The target is dihydroneopterin aldolase from Halorubrum, possibly a single domain of it.

Target sequence: MATDAQQACFEAGIKFGSLYHQFAGTPVSPSSTRSLEAAMAESIENQPFCESVTVAIRDDRVADAIDHENDYTELTGSLMDVEMRIEHEGVTVHTRMTMTDGYPLMEIVSIGDD

Starting antibody Fv, numbered sequentially along each chain (H: heavy, L: light; target residues have no prefix): VH: DVQLQESGPSLVKPSQTLSLTCSVTGDSITSNSWSWIRKFPGNRLEYMGYVYASGQTDYNPSLKSRISITRDTSKNQYYLDLNSVTTEDTATYYCANENDDYWGQGTLVTVSA VL: DIVLTQSPATLSVTPGNSVSLSCRASQSVYIRVHWYQQKSHESPRLLIKYAKTRESGIPSRFSGSGSGTDFTLSINSVETEDFGMYFCQQDSESPLTFGGGTKLEIK

Predicted complex (target, then binder):
Amino acid sequence: MATDAQQACFEAGIKFGSLYHQFAGTPVSPSSTRSLEAAMAESIENQPFCESVTVAIRDDRVADAIDHENDYTELTGSLMDVEMRIEHEGVTVHTRMTMTDGYPLMEIVSIGDD
Amino acid sequence: DVQLQESGPSLVKPSQTLSLTCSVTGDSITSNSWSWIRKFPGNRLEYMGYVYASGQTDYNPSLKSRISITRDTSKNQYYLDLNSVTTEDTATYYCANENDDYWGQGTLVTVSA
Amino acid sequence: DIVLTQSPATLSVTPGNSVSLSCRASQSVYIRVHWYQQKSHESPRLLIKYAKTRESGIPSRFSGSGSGTDFTLSINSVETEDFGMYFCQQDSESPLTFGGGTKLEIK
Repeated sequence: MATDAQQACFEAGIKFGSLYHQFAGTPVSPSSTRSLEAAMAESIENQPFCESVTVAIRDDRVADAIDHENDYTELTGSLMDVEMRIEHEGVTVHTRMTMTDGYPLMEIVSIGDD
Repeated sequence: DVQLQESGPSLVKPSQTLSLTCSVTGDSITSNSWSWIRKFPGNRLEYMGYVYASGQTDYNPSLKSRISITRDTSKNQYYLDLNSVTTEDTATYYCANENDDYWGQGTLVTVSA
Repeated sequence: DIVLTQSPATLSVTPGNSVSLSCRASQSVYIRVHWYQQKSHESPRLLIKYAKTRESGIPSRFSGSGSGTDFTLSINSVETEDFGMYFCQQDSESPLTFGGGTKLEIK
């Protein structure tokens, strides 16, 4: 049988998959990042085992990705940092997605305590 | 581990240009955004501006005619130039990374005749 | 520019007691408020980001709450190392702005 920690890590993976695939490709500009962050976090936080989600779309990276012919770009993992806390049967897992060596790496930060 | 260190003069005369250097170790200045922040006497903090990974800048409108933030990627340094200073520019100047979780130790710059 | 108003300006507390520090924004910043501590002769230290997310290494006695315009930093059972300045900061809209600070001092 899987441990509570193993189950919490699995749920974190599901939540990252859901967040990324539901919102990647969404048009974003500096003026729309705040409402999009809120919608993404709230959508995932409503799911079971999800204690908290923080989405931070990076305004500097959005500005750098916008070409001069458009006033927007499409959301990708490289434009945002995500933190999640997942709780399963008393075990809390803190996870993160952030750019690491050119890749939006999803990783476990800690298990048990935040 | 990212480390930032401010350097430059501690005394600048009114009407001159205040020039500071931030030396960054543990990260490339082209991989992130970097800021200048100052703290006035009386504990008021002010963001002065950013330089983005691409080299684009975003300046506080209150300083827009006087501020320049540049960088030298070969030295892994970025710079603050503040023109036409007055005694009101006396402050402790900090450099910081894009998340403001790494700050330099700060350098006090006094503007006085 | 978004103005952040912190109150009280000074808060005197006996160690062991709990306190709450207020930060109010002149317009909605959703959850984009961050809290910093600055002790004498030190650089600011990030405590809480996005209203409620405690930074790694920050004691659990620190917590943040609020959204929109009203935000609170709570310190449960203040310790002697907690005395100093506390600033809120918003990054919802450029230019980024700080509150005027609250000085936490021993009663």

All structures and binding outcomes here are computed predictions, and none comes from an assay.

The first step pairs two substitutions, H:serine 54 to histidine and L:arginine 32 to tryptophan, and gives a large predicted loss against the starting design. In CDR-H2, H:Ser54 hydrogen-bonds to the helical Asp64 through both side chain and backbone. In CDR-L1, L:Arg32 forms a salt bridge with Glu37, hydrogen-bonds to the Ile57 backbone and lies against Arg34 despite their shared charge. The variant cannot be placed reliably on the target. Tryptophan cannot form the salt bridge and histidine may crowd Asp64, but the two effects are inseparable here. The starting design remains the template, the best so far on which each step is built.

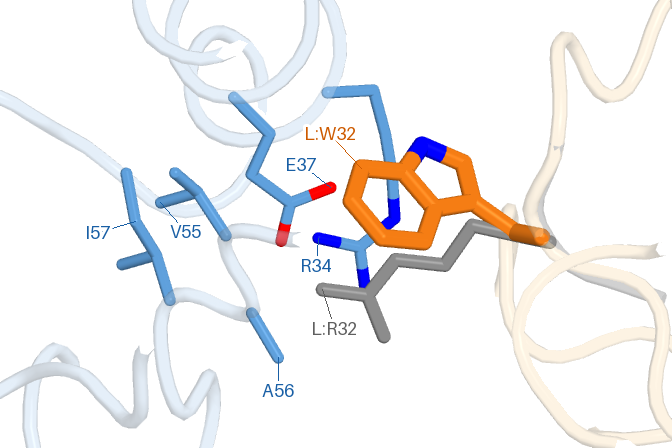
L:Arg32 to tryptophan, laid onto the earlier pose near Arg34, Glu37 and Ile57, with the old side chain gray, the new one orange and target residues blue. Here and below, any dashes link polar atoms that lie close in one sampled model; the text goes by what most predictions agree on, which may be fewer bonds.

Changing H:tyrosine 52 to serine is predicted to boost binding. The tyrosine rests on Asp60, Ala63 and Asp64 along one helix, whereas the serine hydrogen-bonds to Asp64. H:Tyr50 now meets Asp60, and the H:Ala53 backbone also bonds to Asp64. The smaller side chain probably lets the loop settle around that carboxylate. This variant becomes the template.

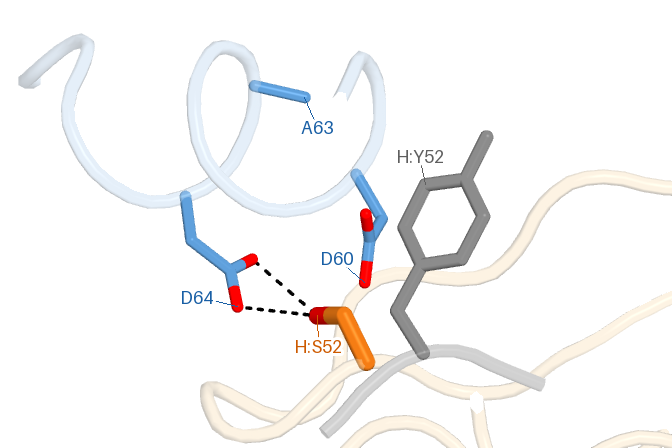
H:Tyr52 to serine, beside Asp60, Ala63 and Asp64.

With H:asparagine 99 to tyrosine, in CDR-H3, predicted binding is essentially unchanged. A hydrogen bond to Arg58, in a target loop, gives way to packing against the same residue, and L:Arg32 loses touch with Ala56. It looks like an even trade, and the template keeps its asparagine.

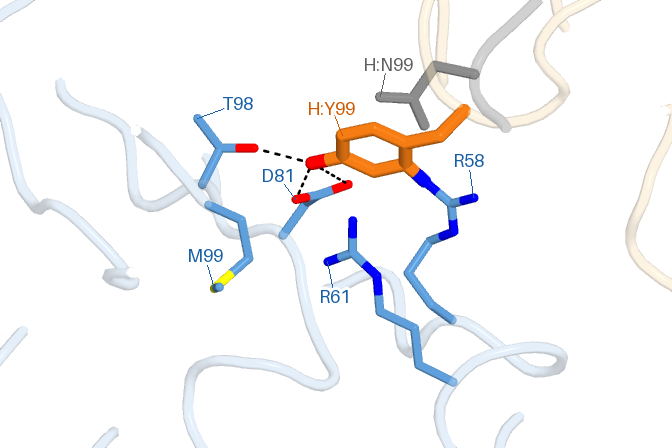
H:Asn99 to tyrosine, with Arg58, Arg61 and Asp81 among the surrounding target residues.

Next, H:serine 52 to lysine is computed to be strongly unfavorable. The serine's hydrogen bond to Asp64 is given up, and no dependable pose emerges. A positive charge looks attractive beside Asp60 and Asp64, but evidently charge is not enough. The long, flexible chain may fit poorly in a loop arranged around serine, which stays.

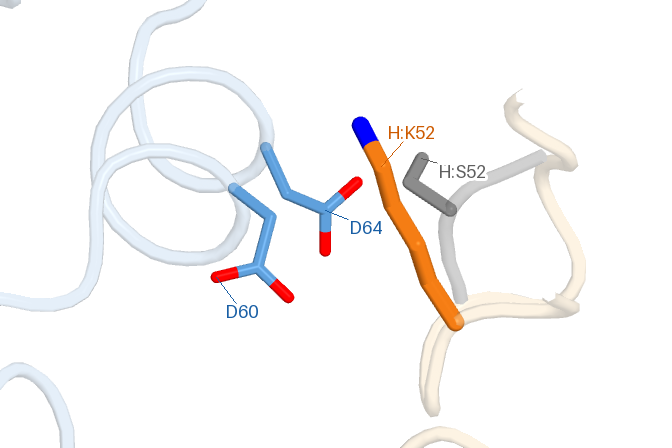
H:Ser52 to lysine, near Asp60 and Asp64.

In CDR-L2, L:threonine 53 to valine yields a predicted gain. Both residues sit against Glu83 on a target strand, and valine keeps the branched shape while replacing a hydroxyl with a methyl. Since the threonine shows no hydrogen bond to the target, a nonpolar group may be cheaper to bury there. Elsewhere, H:Glu98 loses its packing on Arg58 and its salt bridge with Arg61, so the contacts alone do not explain the gain. The valine joins the template.

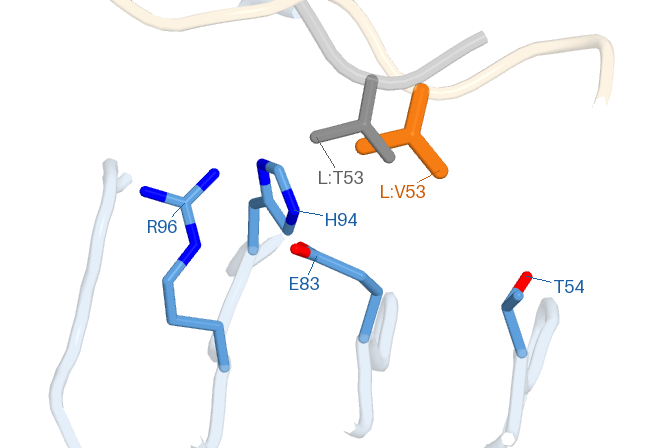
L:Thr53 to valine, among Thr54, Glu83, His94 and Arg96.

Combining H:serine 52 to tyrosine with H:glutamine 56 to glutamate makes a much poorer predicted binder. In the template, both residues hydrogen-bond to Asp64, and H:Gln56 also bonds to the Ala63 backbone. The variant has no well-defined pose. Glutamate is the likelier culprit, because it replaces a hydrogen-bond donor with a negative charge facing an aspartate, while tyrosine was already accommodated in the starting design. Neither substitution is kept.

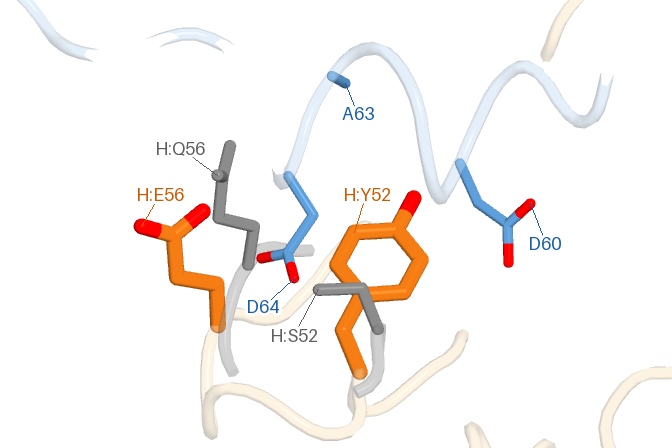
H:Ser52 to tyrosine and H:Gln56 to glutamate, with Asp60, Ala63 and Asp64.

The following step combines H:serine 52 to tyrosine with H:glutamate 98 to leucine, and predicted binding is improved. The tyrosine trades serine's bond to Asp64 for packing on Asp60 and Ala63. H:Tyr50 leaves Asp60, and H:Asn99 loses its hydrogen bond to Arg58. At H:98, in CDR-H3, neither the template's glutamate nor the new leucine touches the target consistently. Removing an acid that lay near Asp60 in the starting design could relieve repulsion, but neither substitution can be credited separately. As serine earlier outperformed tyrosine, the preference at H:52 may depend on its surroundings. Both substitutions enter the template.

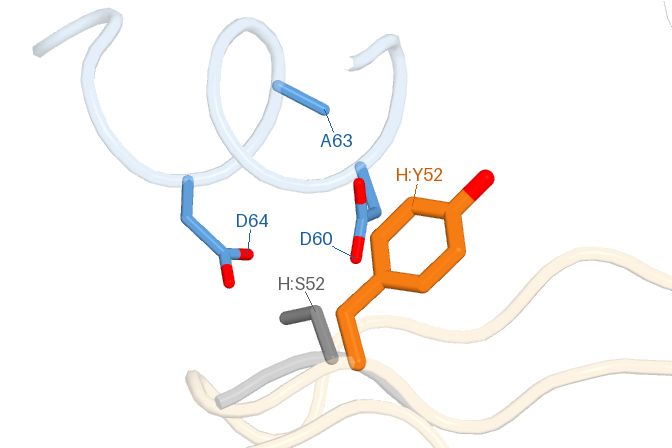
H:Ser52 to tyrosine, alongside Asp60, Ala63 and Asp64.

Substituting H:threonine 57 to lysine leaves predicted binding about where it was. Neither residue makes a lasting contact with the target, so the added charge on this edge of CDR-H2 seems to have no partner. The template is unaltered.

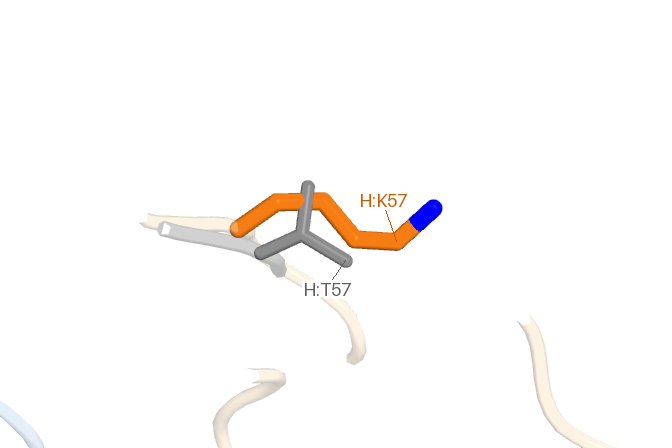
H:Thr57 to lysine, with no target residue close enough to draw.

Together, H:tyrosine 52 to asparagine and L:tyrosine 30 to phenylalanine are predicted to diminish binding sharply. The asparagine touches Asp64 instead of Asp60 and Ala63, and the CDR-L1 ring shifts from Ala38 to Arg34. H:Tyr50 regains Asp60, and H:Asn99 hydrogen-bonds to Arg58 and Asp60. However, H:Ser54 no longer packs against Asp64, and H:Gln56 loses the Ala63 backbone. The new contacts apparently fail to make up for a looser hold on the helix, though either substitution could be responsible. Both tyrosines stay.

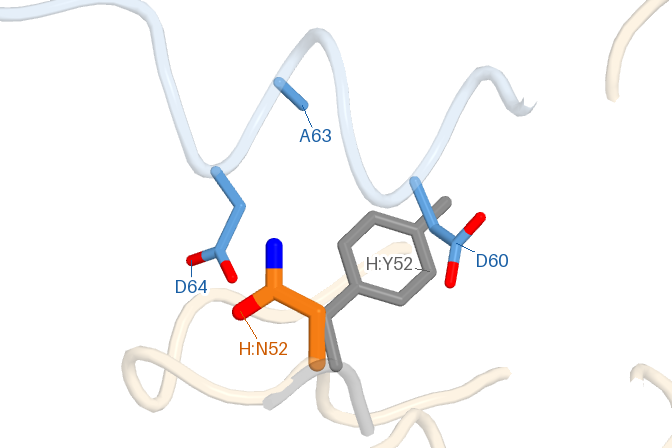
H:Tyr52 to asparagine, next to Asp60, Ala63 and Asp64.

The light-chain pair L:tyrosine 50 to arginine and L:aspartate 91 to asparagine brings a large predicted loss. L:Tyr50, in CDR-L2, lies on the small strand residues Thr54 and Ala56, while L:Asp91, in CDR-L3, only grazes Arg34 and Asp59. The variant finds no convincing pose. Arginine may be a poor replacement for a ring on this uncharged patch, and neutralizing the aspartate may remove a countercharge near Arg34. The step cannot tell these apart, and the template stands.

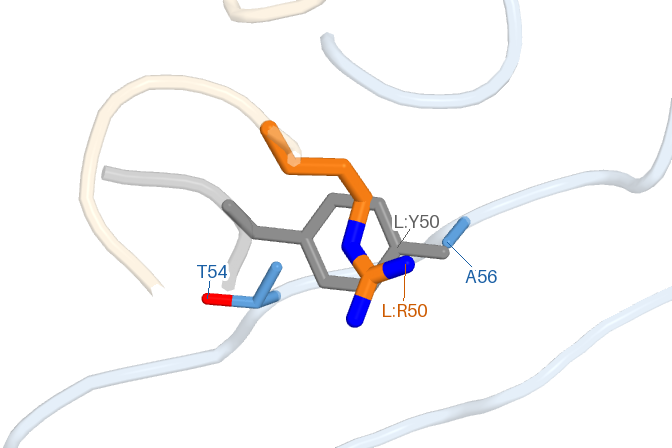
L:Tyr50 to arginine, over Thr54 and Ala56.

On its own, L:arginine 32 to lysine is computed to be highly unfavorable. The charge is preserved, yet the modelled complex becomes too uncertain to assign contacts. Arginine's broad guanidinium can engage Glu37 and the Ile57 backbone together while the side chain lies along Arg34. Lysine, shorter and with a single amino group, probably cannot span those partners, and it is not kept.

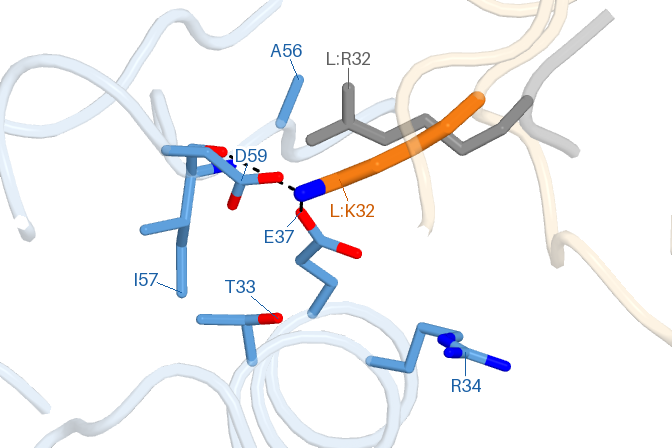
L:Arg32 to lysine, with Arg34, Glu37, Ile57 and Asp59 nearby.

Taking L:arginine 32 to leucine also reduces predicted binding severely, again without a reliable pose. Leucine removes any repulsion from Arg34, but can neither pair with Glu37 nor donate a side-chain hydrogen bond to Ile57. Alongside the lysine result and the pair containing tryptophan, this suggests that the site needs arginine's geometry as well as its charge. The template retains it.

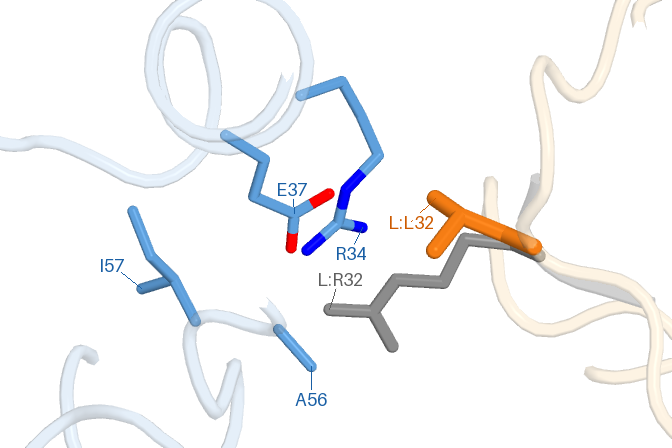
L:Arg32 to leucine, laid onto the earlier pose beside Arg34, Glu37, Ala56 and Ile57.

Pairing H:serine 54 to lysine with L:valine 53 to leucine has little net effect on predicted binding. The lysine keeps the backbone hydrogen bond and packing with Asp64, but loses serine's side-chain bond and forms no salt bridge in return. The leucine still meets Glu83 and also reaches Thr54. Either both positions tolerate a larger residue or the two effects cancel, and neither is carried forward.

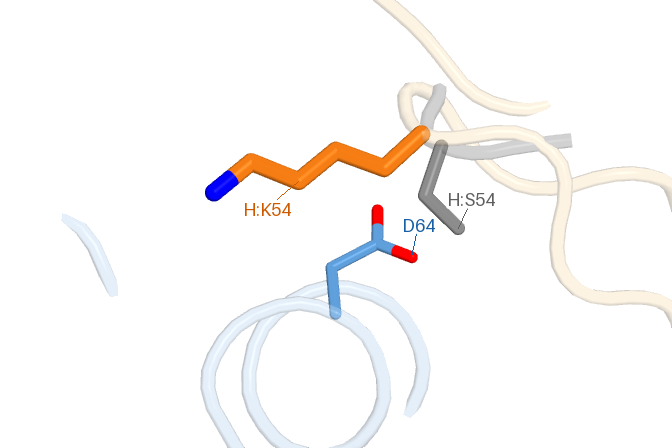
H:Ser54 to lysine, beside Asp64.

For L:serine 92 to glycine, in CDR-L3, the computed outcome is roughly neutral. The backbone hydrogen bond to Arg34 fades to a glancing contact, perhaps because glycine makes the loop more mobile. That bond appears to contribute little, and the template stays as it is.

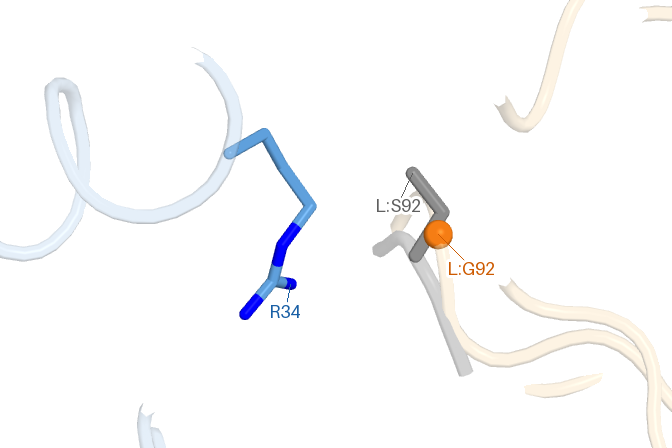
L:Ser92 to glycine, next to Arg34.

Changing H:serine 54 to proline produces a far poorer predicted binder. Proline has neither a hydroxyl nor a backbone NH, and it loses steady contact with the target. The hydrogen bonds from H:Ser33 to Asp60, H:Ala53 to Asp64 and H:Gln56 to Ala63 go too. New ones from H:Asn32 to Arg58 and the L:Asp91 backbone to Arg34, with H:Ala53 packing on Asp64, do not compensate. Since the lysine variant kept its backbone bond and held level, the backbone donor and loop shape probably matter more than the hydroxyl. Serine is retained.

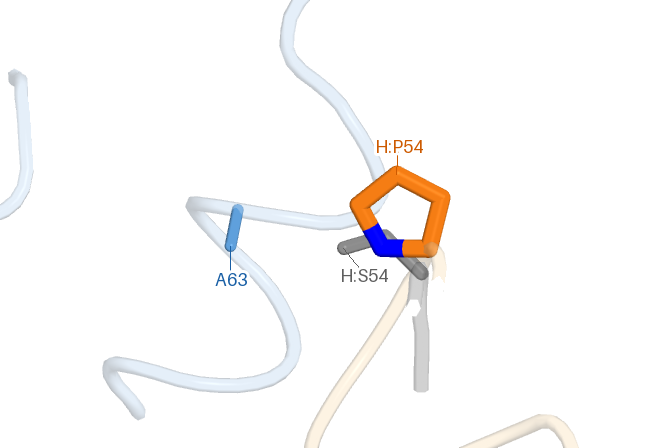
H:Ser54 to proline near Ala63, with the old binder laid onto the new pose.

With H:tyrosine 52 to arginine and H:asparagine 99 to glutamine, predicted binding barely moves. The arginine preserves the packing on Asp60 and Ala63, extends it to Asp64 and adds a salt bridge there. The glutamine rests on Arg58, as the asparagine does. H:Tyr50 picks up Asp60, while H:Gln56 loses its bond to Ala63, which may offset the salt bridge. The earlier lysine result therefore does not rule out positive charge at H:52, although the template was different then. This pair is not adopted.

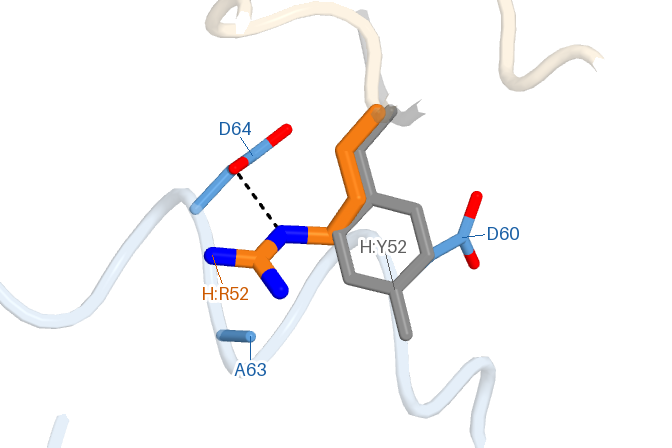
H:Tyr52 to arginine, against Asp60, Ala63 and Asp64.

The best design overall is the template from the seventh step, a much better predicted binder than the start, with a confidently modelled interface. Because H:52 returns to tyrosine, its only net substitutions are L:threonine 53 to valine and H:glutamate 98 to leucine.

Final sequence: VH: DVQLQESGPSLVKPSQTLSLTCSVTGDSITSNSWSWIRKFPGNRLEYMGYVYASGQTDYNPSLKSRISITRDTSKNQYYLDLNSVTTEDTATYYCANLNDDYWGQGTLVTVSA VL: DIVLTQSPATLSVTPGNSVSLSCRASQSVYIRVHWYQQKSHESPRLLIKYAKVRESGIPSRFSGSGSGTDFTLSINSVETEDFGMYFCQQDSESPLTFGGGTKLEIK

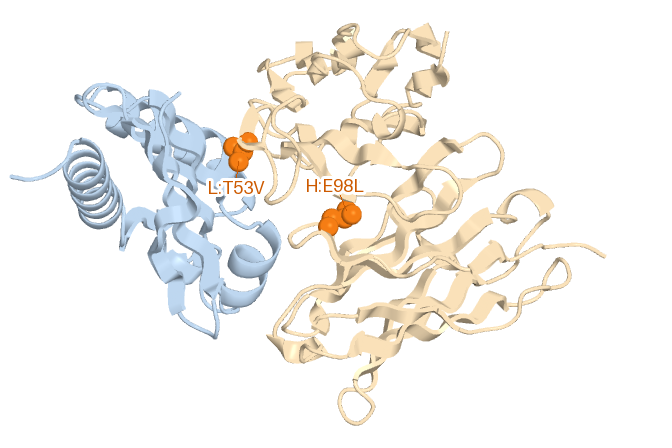
The whole final complex, with the target pale blue, the binder pale orange and side chains that differ from the start as orange spheres.

Against this target, the predictions favor hydrogen-bond donors around the acidic helix: H:Ser33 for Asp60, and the H:Ala53 backbone, H:Ser54 and H:Gln56 for Asp64. H:52 accepts tyrosine, serine or arginine, depending on context. On the light chain, they favor arginine specifically at L:32, linking Glu37 to the Ile57 backbone. They also favor keeping L:Tyr30 on Ala38 and L:Tyr50 on Thr54 and Ala56, though these were only changed in pairs. A small nonpolar residue suits L:53 against Glu83, in a region where L:Lys49 forms a salt bridge with Glu83 and L:Ser56 hydrogen-bonds to Arg96. Leucine at H:98 belongs to the best combination, while H:57, H:99 and L:92 look tolerant of the changes tried. The predictions argue against replacing L:Arg32, against proline at H:54 or lysine at H:52, and probably against an acid at H:56 facing Asp64.